Engineer: The target is a GNAT family N-acetyltransferase from the Vibrio harveyi group.

Target sequence: MVFDTRKAESDDYEFLFELKKLAEYEPIKAVFGWDENVQRKIHCDEWADDKPTIIQLDGIRIGSYLVQNHSDHLYFGRFFLLPQCQGMGIGSQVLKSVIQLAREKSE

Starting nanobody, numbered sequentially along its chain: QVQLVESGGGLVQAGDSLRLSCAASGRTGGLKIMGWFRQAPGKERERVASINLRTGVKDYADSVKGRFTISRDNAKRTLYLQMNTLKPEDTAVYYCAAIDELLNSYWGQGTQVTVSS

Folding the sequences together gives this model.
């Protein structure tokens, strides 16, 4: 499966919130409860801190992830795919590319 | 696997302060949210406070706003709850909880706080 990636832009803000909510709503609700205002505050702060990478399939947004270079490690997180796009090998391809970046950094 | 262990509970008088600690051990680097919950006898467990470990965003139950403060020490992997101006209504078993980036949840065994009038 071939997909494209790009840095998130302002019109991706709401897509990213809804994508995160699809993945996190039930687990967070089950433990901490879901407060929409708190979650939007968190999203706003994450957005201000760093923009994730958008995953696209045939020009359609299907997911996201974040990679950050830190002085002693590579951070990988906020990895989400729409449910209908899971199980297609995309997650494995993203992970392989991140692992390769981590190996290059350790040099 | 993450283990959470609370400490700092005890018997105090109304108006006193206590600081609870929650020591996290194991693979703690993936934790994303931590918080404090409490359960009084015969009542449902309620959220007291939470903190997003990446952004620092905090959230408090209305009943404790202005009196309780959640904080953490990343170096020691310890979550704190500073409880000031304690009331008899604050009497409960206090639990530490966490969710990691894979959305697994973890709970401590709890520590008793008893506030006498």
């Amino acid at each position: 499966m071939v997909f494209d990636t790009r840095k998130a832009e302002s019109d991706d803000y709401e897509f990213l919130f809804e994508l995160k909510k699809l993945a996190e709503y039930e687990p967070i609700k089950a433990v901490f409860g879901w407060d929409e205002n708190v979650q939007r505050k968190i999203h706003c702060d994450e957005w201000a801190d760093d923009k994730p990478t958008i995953i696209q399939l045939d020009g359609i947004r299907i997911g996201s992830y974040l990679v950050q270079n830190h002085s002693d490690h590579l951070y990988f997180g906020r990895f989400f795919l729409l449910p209908q796009c899971q199980g297609m090998g995309i997650g494995s391809q993203v992970l392989k590319s991140v692992i390769q970046l981590a190996r290059e950094k350790s040099e | 696997q993450v283990q959470l262990v609370e400490s700092g509970g005890g018997l105090v008088q109304a108006g006193d302060s206590l600081r609870l600690s929650c020591a996290a051990s194991g693979r703690t680097g993936g934790l994303k949210i931590m918080g404090w919950f409490r359960q009084a006898p015969g009542k449902e467990r309620e959220r007291v406070a939470s903190i997003n470990l990446r952004t620092g965003v905090k959230d408090y139950a209305d009943s404790v706003k202005g009196r309780f403060t959640i904080s953490r020490d990343n170096a020691k992997r310890t979550l704190y709850l500073q409880m000031n101006t304690l009331k008899p209504e604050d009497t409960a078993v206090y639990y530490c909880a966490a969710i990691d980036e894979l959305l697994n949840s973890y709970w401590g065994q709890g520590t008793q706080v008893t506030v006498s009038s």

Analyst: All structures and binding outcomes here are computed predictions, and none is measured in an assay.

Engineer: In the first trial, would the binder bind better or worse after G35L, R54T and L103W?

Analyst: Worse, by the prediction. In the baseline, the binder's G35 in CDR1 grazes target F32, R54 in CDR2 forms a salt bridge with target D49, and L103 in CDR3 rests on target E24 and P27. The variant has no reliable placement, so added bulk and lost charge are both only suspects.

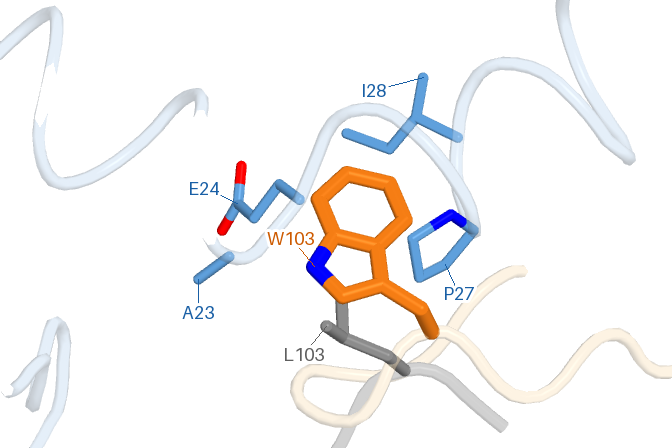
L103W near target E24 and P27, overlaid on the earlier pose, with the old side chain gray, the new one orange and target residues blue. Each close-up shows one of several predicted models, with close polar atoms joined by dashes; the text counts only contacts that most of the models share.

Engineer: Do S50F, R54Y and E101M bring about stronger binding than the baseline's?

Analyst: No, predicted binding weakens. The binder's small S50 in CDR2 lies against target F32, and E101 in CDR3 hydrogen-bonds to target Y75. Methionine cannot match that bond, and tyrosine cannot keep R54's salt bridge, but the new contacts are too uncertain to single out a cause.

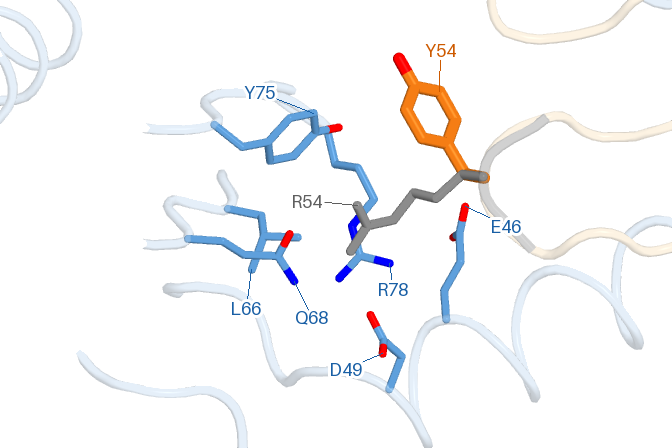
R54Y overlaid on the earlier pose, near target E46, D49 and R78.

Engineer: Would G35S, S50Q and D59L be expected to raise or lower binding?

Analyst: Lower it sharply, most likely. The binder's D59 in CDR2 touches target V38 and sits near the like-charged target D35, so leucine looks reasonable there. However, the other edits enlarge small residues beside target F32 and may crowd it. No dependable pose emerges to settle this.

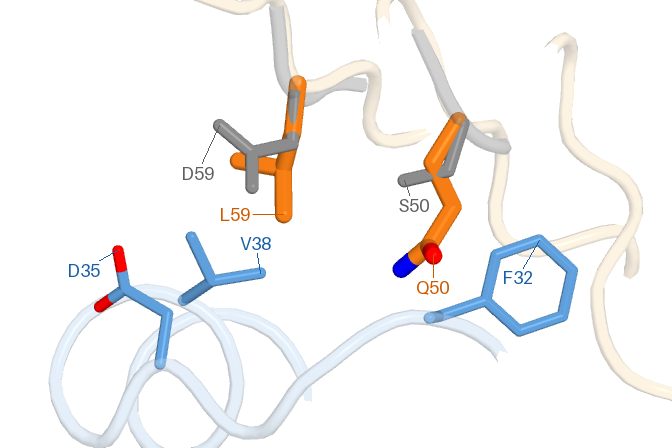
D59L and S50Q overlaid on the earlier pose, near target F32, D35 and V38.

Engineer: Is R54K with L103W likely to strengthen binding?

Analyst: No, it probably weakens it. Lysine keeps the charge that pairs with target D49 but lacks arginine's broad hydrogen-bonding end, while tryptophan may fit poorly against target E24 and P27. The variant docks uncertainly, and either edit could be responsible.

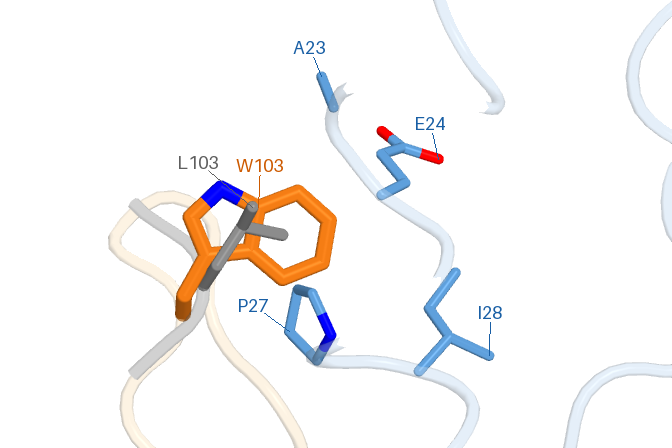
L103W beside target A23, E24, P27 and I28.

Engineer: Would binding be better or worse after V57M, A97V and E101W?

Analyst: Far worse, as modelled. The binder's V57 in CDR2 sits against target K41 and I42, A97 in CDR3 brushes target V31 and F32, and E101 bonds to target Y75. All three grow, which may overfill the interface, though no trustworthy pose shows it.

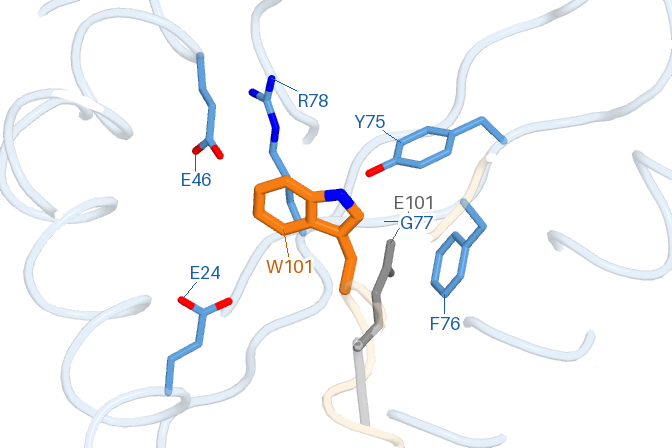
E101W near target E24, Y75 and R78.

Engineer: Does K32L bring about stronger binding?

Analyst: Yes, much stronger binding is predicted, and this becomes the baseline. The binder's K32 in CDR1 forms a salt bridge with target E24, whereas leucine only skims target E24 and R78. Meanwhile, binder R54 gains a salt bridge with target E46 and packs against R78. Removing a positive charge near R78 may let the loops settle better, so a salt bridge is not automatically worth keeping.

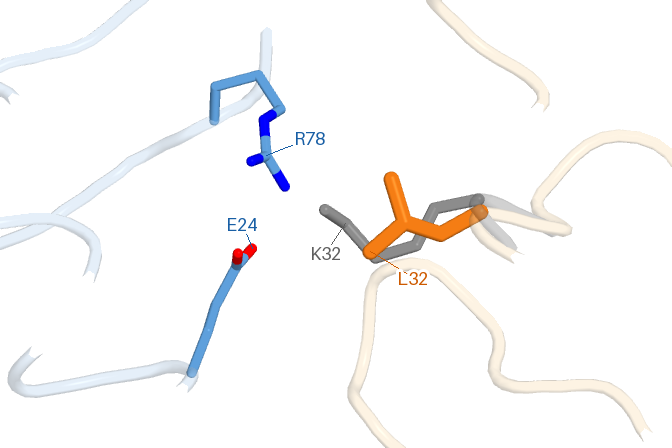
K32L beside target E24 and R78.

Engineer: Would I33F, T55K and A97S be expected to raise or lower binding?

Analyst: Lower it greatly, most likely. The binder's I33 in CDR1 nestles against target I28 and F32, T55 in CDR2 meets target D45 and E46, and A97 just reaches target F32. Lysine seems suited to those acids, but extra bulk or polarity at the hydrophobic patch may cost more. Without a credible pose, that remains a guess.

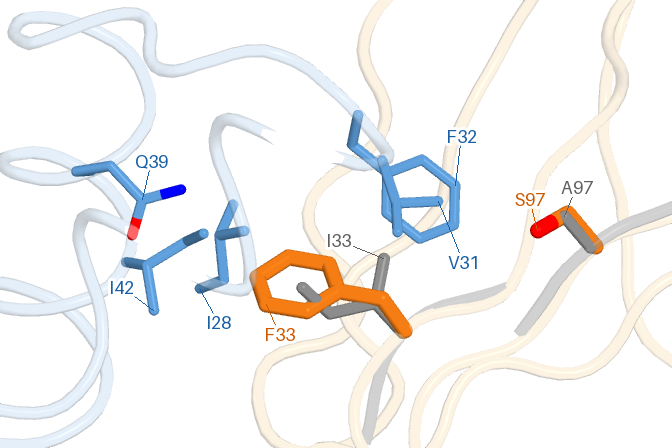
I33F and A97S overlaid on the earlier pose, near target I28, V31 and F32.

Engineer: Is N52Y with I99L likely to strengthen binding?

Analyst: Yes, likely, and both edits join the baseline. In CDR2, binder Y52 keeps asparagine's contact with target I42 and adds a hydrogen bond to target Q39. In CDR3, L99 stays on target I28 and F32 but gives up V31. Binder R54 trades its E46 bridge and R78 packing for a hydrogen bond to target Q68 and packing on Y75, while binder L103 leaves target E24. Tyrosine's reach plausibly helps, but neither edit is tested alone.

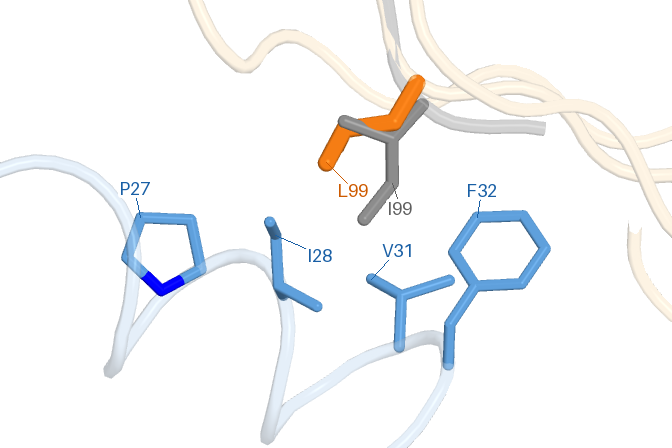
I99L among target P27, I28, V31 and F32.

Engineer: Would binding be better or worse after Y52R, L99V and L103M?

Analyst: Much worse, the prediction says. Arginine replaces the ring against target I42 with a charged chain, valine shortens the reach toward target I28 and F32, and methionine changes the contact with target P27. The variant's position is unresolved, so the blame cannot be divided.

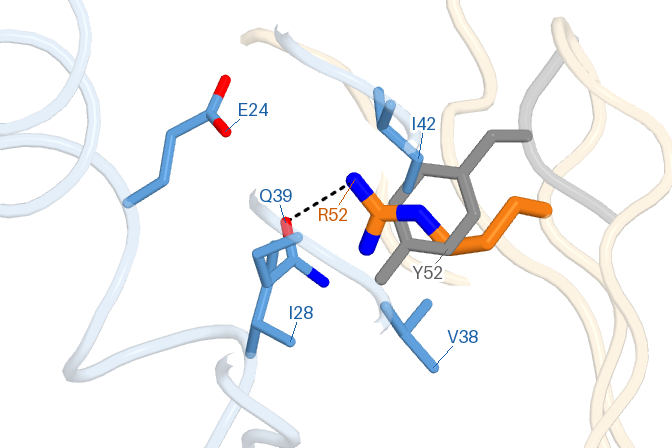
Y52R near target V38, Q39 and I42.

Engineer: Do S50F and R54Y, without E101M, bring about stronger binding?

Analyst: No, predicted binding falls steeply. Binder F50 keeps target F32 and adds V38. Binder Y54 replaces arginine's Y75 contact with packing on target E46 and D49, and hydrogen-bonds to D49 and Q68. However, binder L99 loses target F32. The larger residue at 50 may disturb that packing, or the lost charge may matter. Added contacts alone do not make a better design.

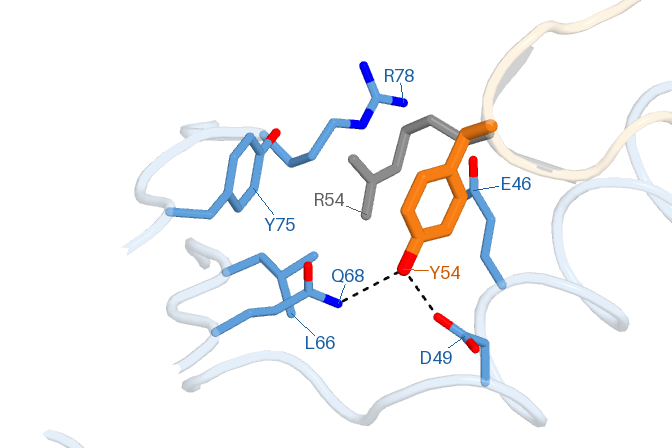
R54Y among target E46, D49, Q68 and Y75.

Engineer: Would G35S and R54L be expected to raise or lower binding?

Analyst: Lower it considerably, most likely. Serine adds a polar group where glycine just meets target F32, and leucine cannot make R54's hydrogen bond to target Q68. Both are plausible costs, although no firm binding arrangement emerges.

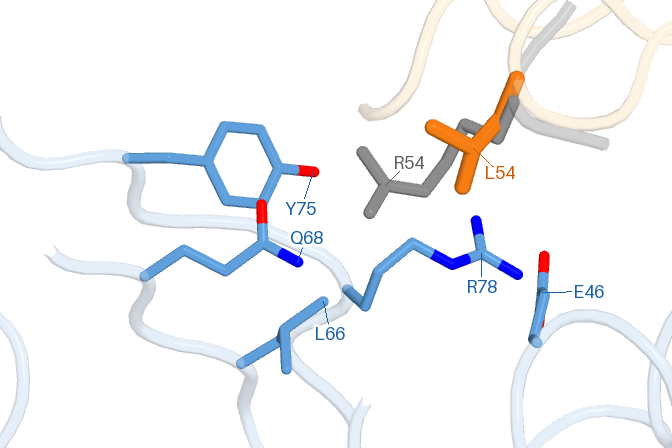
R54L near target E46, Q68 and Y75.

Engineer: Is R54G alone likely to strengthen binding?

Analyst: No, it probably weakens it. Glycine loses the contacts with target Q68 and Y75 and makes no lasting ones of its own. This isolates binder position 54 and suggests that arginine is useful despite the like-charged target R78 nearby, though glycine may also loosen the loop.

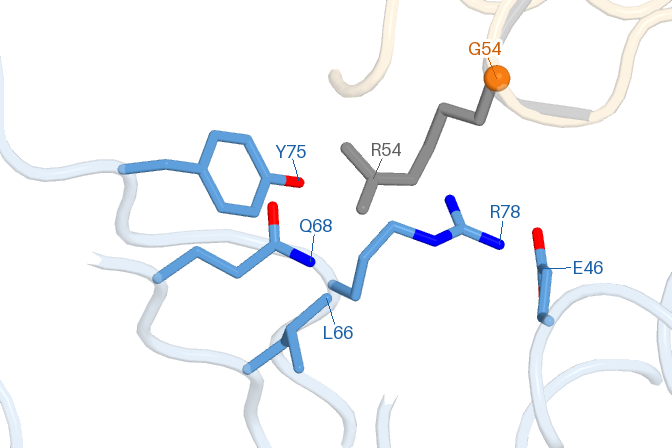
R54G near target Q68, Y75 and R78.

Engineer: Would binding be better or worse after K58T?

Analyst: Neither, it should be similar. Binder position 58 is in CDR2, but neither lysine nor threonine keeps a contact with the target, which fits the neutral result. The baseline retains K58.

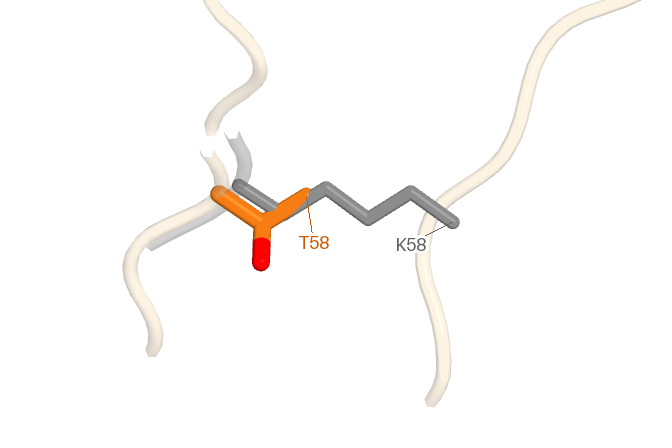
K58T, with no target residue close enough to draw.

Engineer: Do I33V, E101H and L103Y bring about stronger binding?

Analyst: Yes, stronger binding is predicted, and all three enter the baseline. Binder Y103 keeps leucine's contact with target P27 and adds both packing and a hydrogen bond with target E24. Binder V33 retains target F32 but lets go of I28, and H101 gives up glutamate's bond and packing with target Y75. Tyrosine's ring and hydroxyl may outweigh those losses, but the gain belongs to the set.

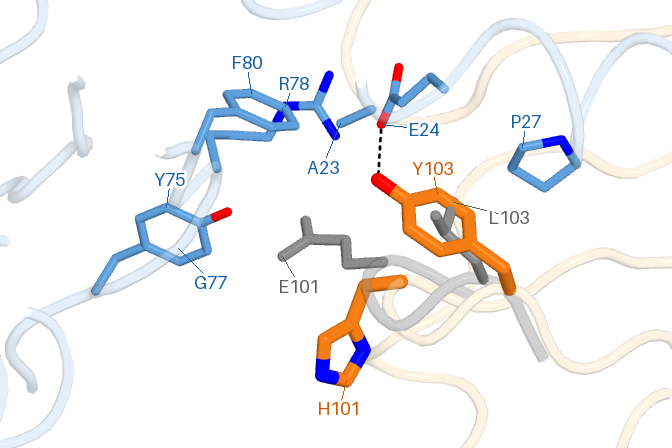
L103Y and E101H near target E24, P27 and Y75.

Engineer: Would L99S and Y103D be expected to raise or lower binding?

Analyst: Lower it by a wide margin, most likely. Binder S99 still touches target F32 and hydrogen-bonds to the backbone of P27, but loses I28. Binder D103 keeps target P27 and loses E24, which may repel it. The binder's framework R47 also loses its hydrogen bond to the target F32 backbone. Binder L32 gains packing on target E24, and binder Y52 on target I28 and V38, apparently without making up for the lost hydrophobic cover.

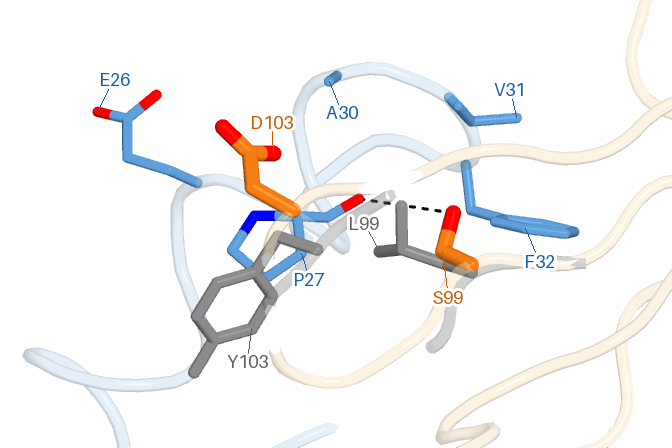
Y103D and L99S near target P27, V31 and F32, with the old binder overlaid on the new pose.

Engineer: Is L99P likely to strengthen binding?

Analyst: No, it probably weakens it severely. Proline lacks leucine's reach toward target I28 and F32 and constrains the CDR3 backbone. This single edit shows that position 99 is sensitive, but with no convincing pose, packing and loop shape cannot be told apart.

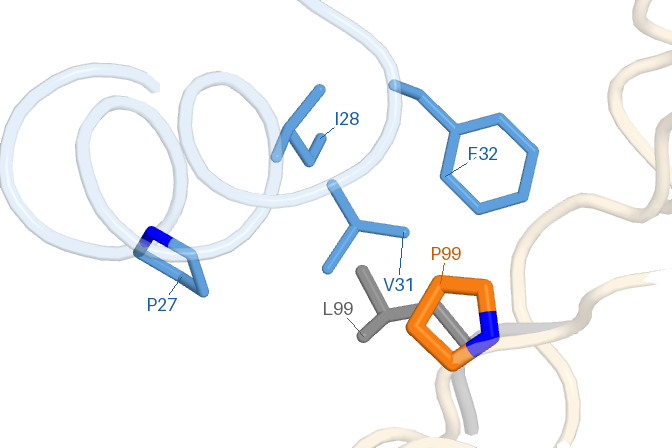
L99P overlaid on the earlier pose, near target I28, V31 and F32.

Engineer: Would binding be better or worse after G35M and L99F?

Analyst: Far worse, according to the prediction. Both edits add hydrophobic bulk beside target F32, where binder G35 makes slight contact and L99 already fits against I28 and F32. Crowding is a reasonable inference, though the variant cannot be placed reliably.

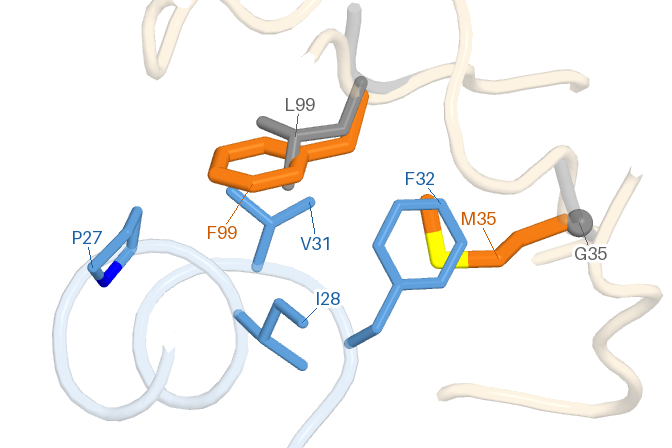
L99F and G35M overlaid on the earlier pose, near target I28, V31 and F32.

Engineer: Which design is best overall?

Analyst: The one carrying K32L, I33V, N52Y, I99L, E101H and L103Y. It is predicted to bind far better than the start, and its interface is modelled with confidence.

Final sequence: QVQLVESGGGLVQAGDSLRLSCAASGRTGGLLVMGWFRQAPGKERERVASIYLRTGVKDYADSVKGRFTISRDNAKRTLYLQMNTLKPEDTAVYYCAALDHLYNSYWGQGTQVTVSS

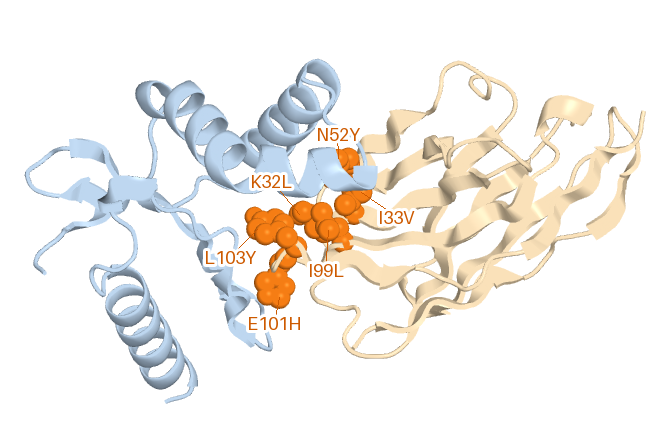
The final complex, with the target pale blue, the binder pale orange and the side chains that differ from the start as orange spheres.

Engineer: What does this target want from a binder?

Analyst: The predictions favor closely fitted hydrophobic packing around the target's helical I28, V31 and F32. Binder V33, F37, R47, S50 and L99 surround F32, with leucine at 99 and small residues retained at 35, 50 and 97. At binder position 32, leucine is strongly favored over lysine.

Around that patch, the favored design has tyrosines that both pack and hydrogen-bond: binder Y52 with target I42 and Q39, and Y103 with target P27 and E24. Binder T55, V57 and D59 cover the target helix from V38 to E46. Arginine is favored at binder position 54, where it ends up pairing with target E46 and resting on Y75.

The predictions argue against proline at 99 and against stripping the side chain from 54. More tentatively, because the edits come in combinations, they discourage other replacements at 54, extra bulk around target F32, small or polar residues at 99, and tryptophan or aspartate at 103.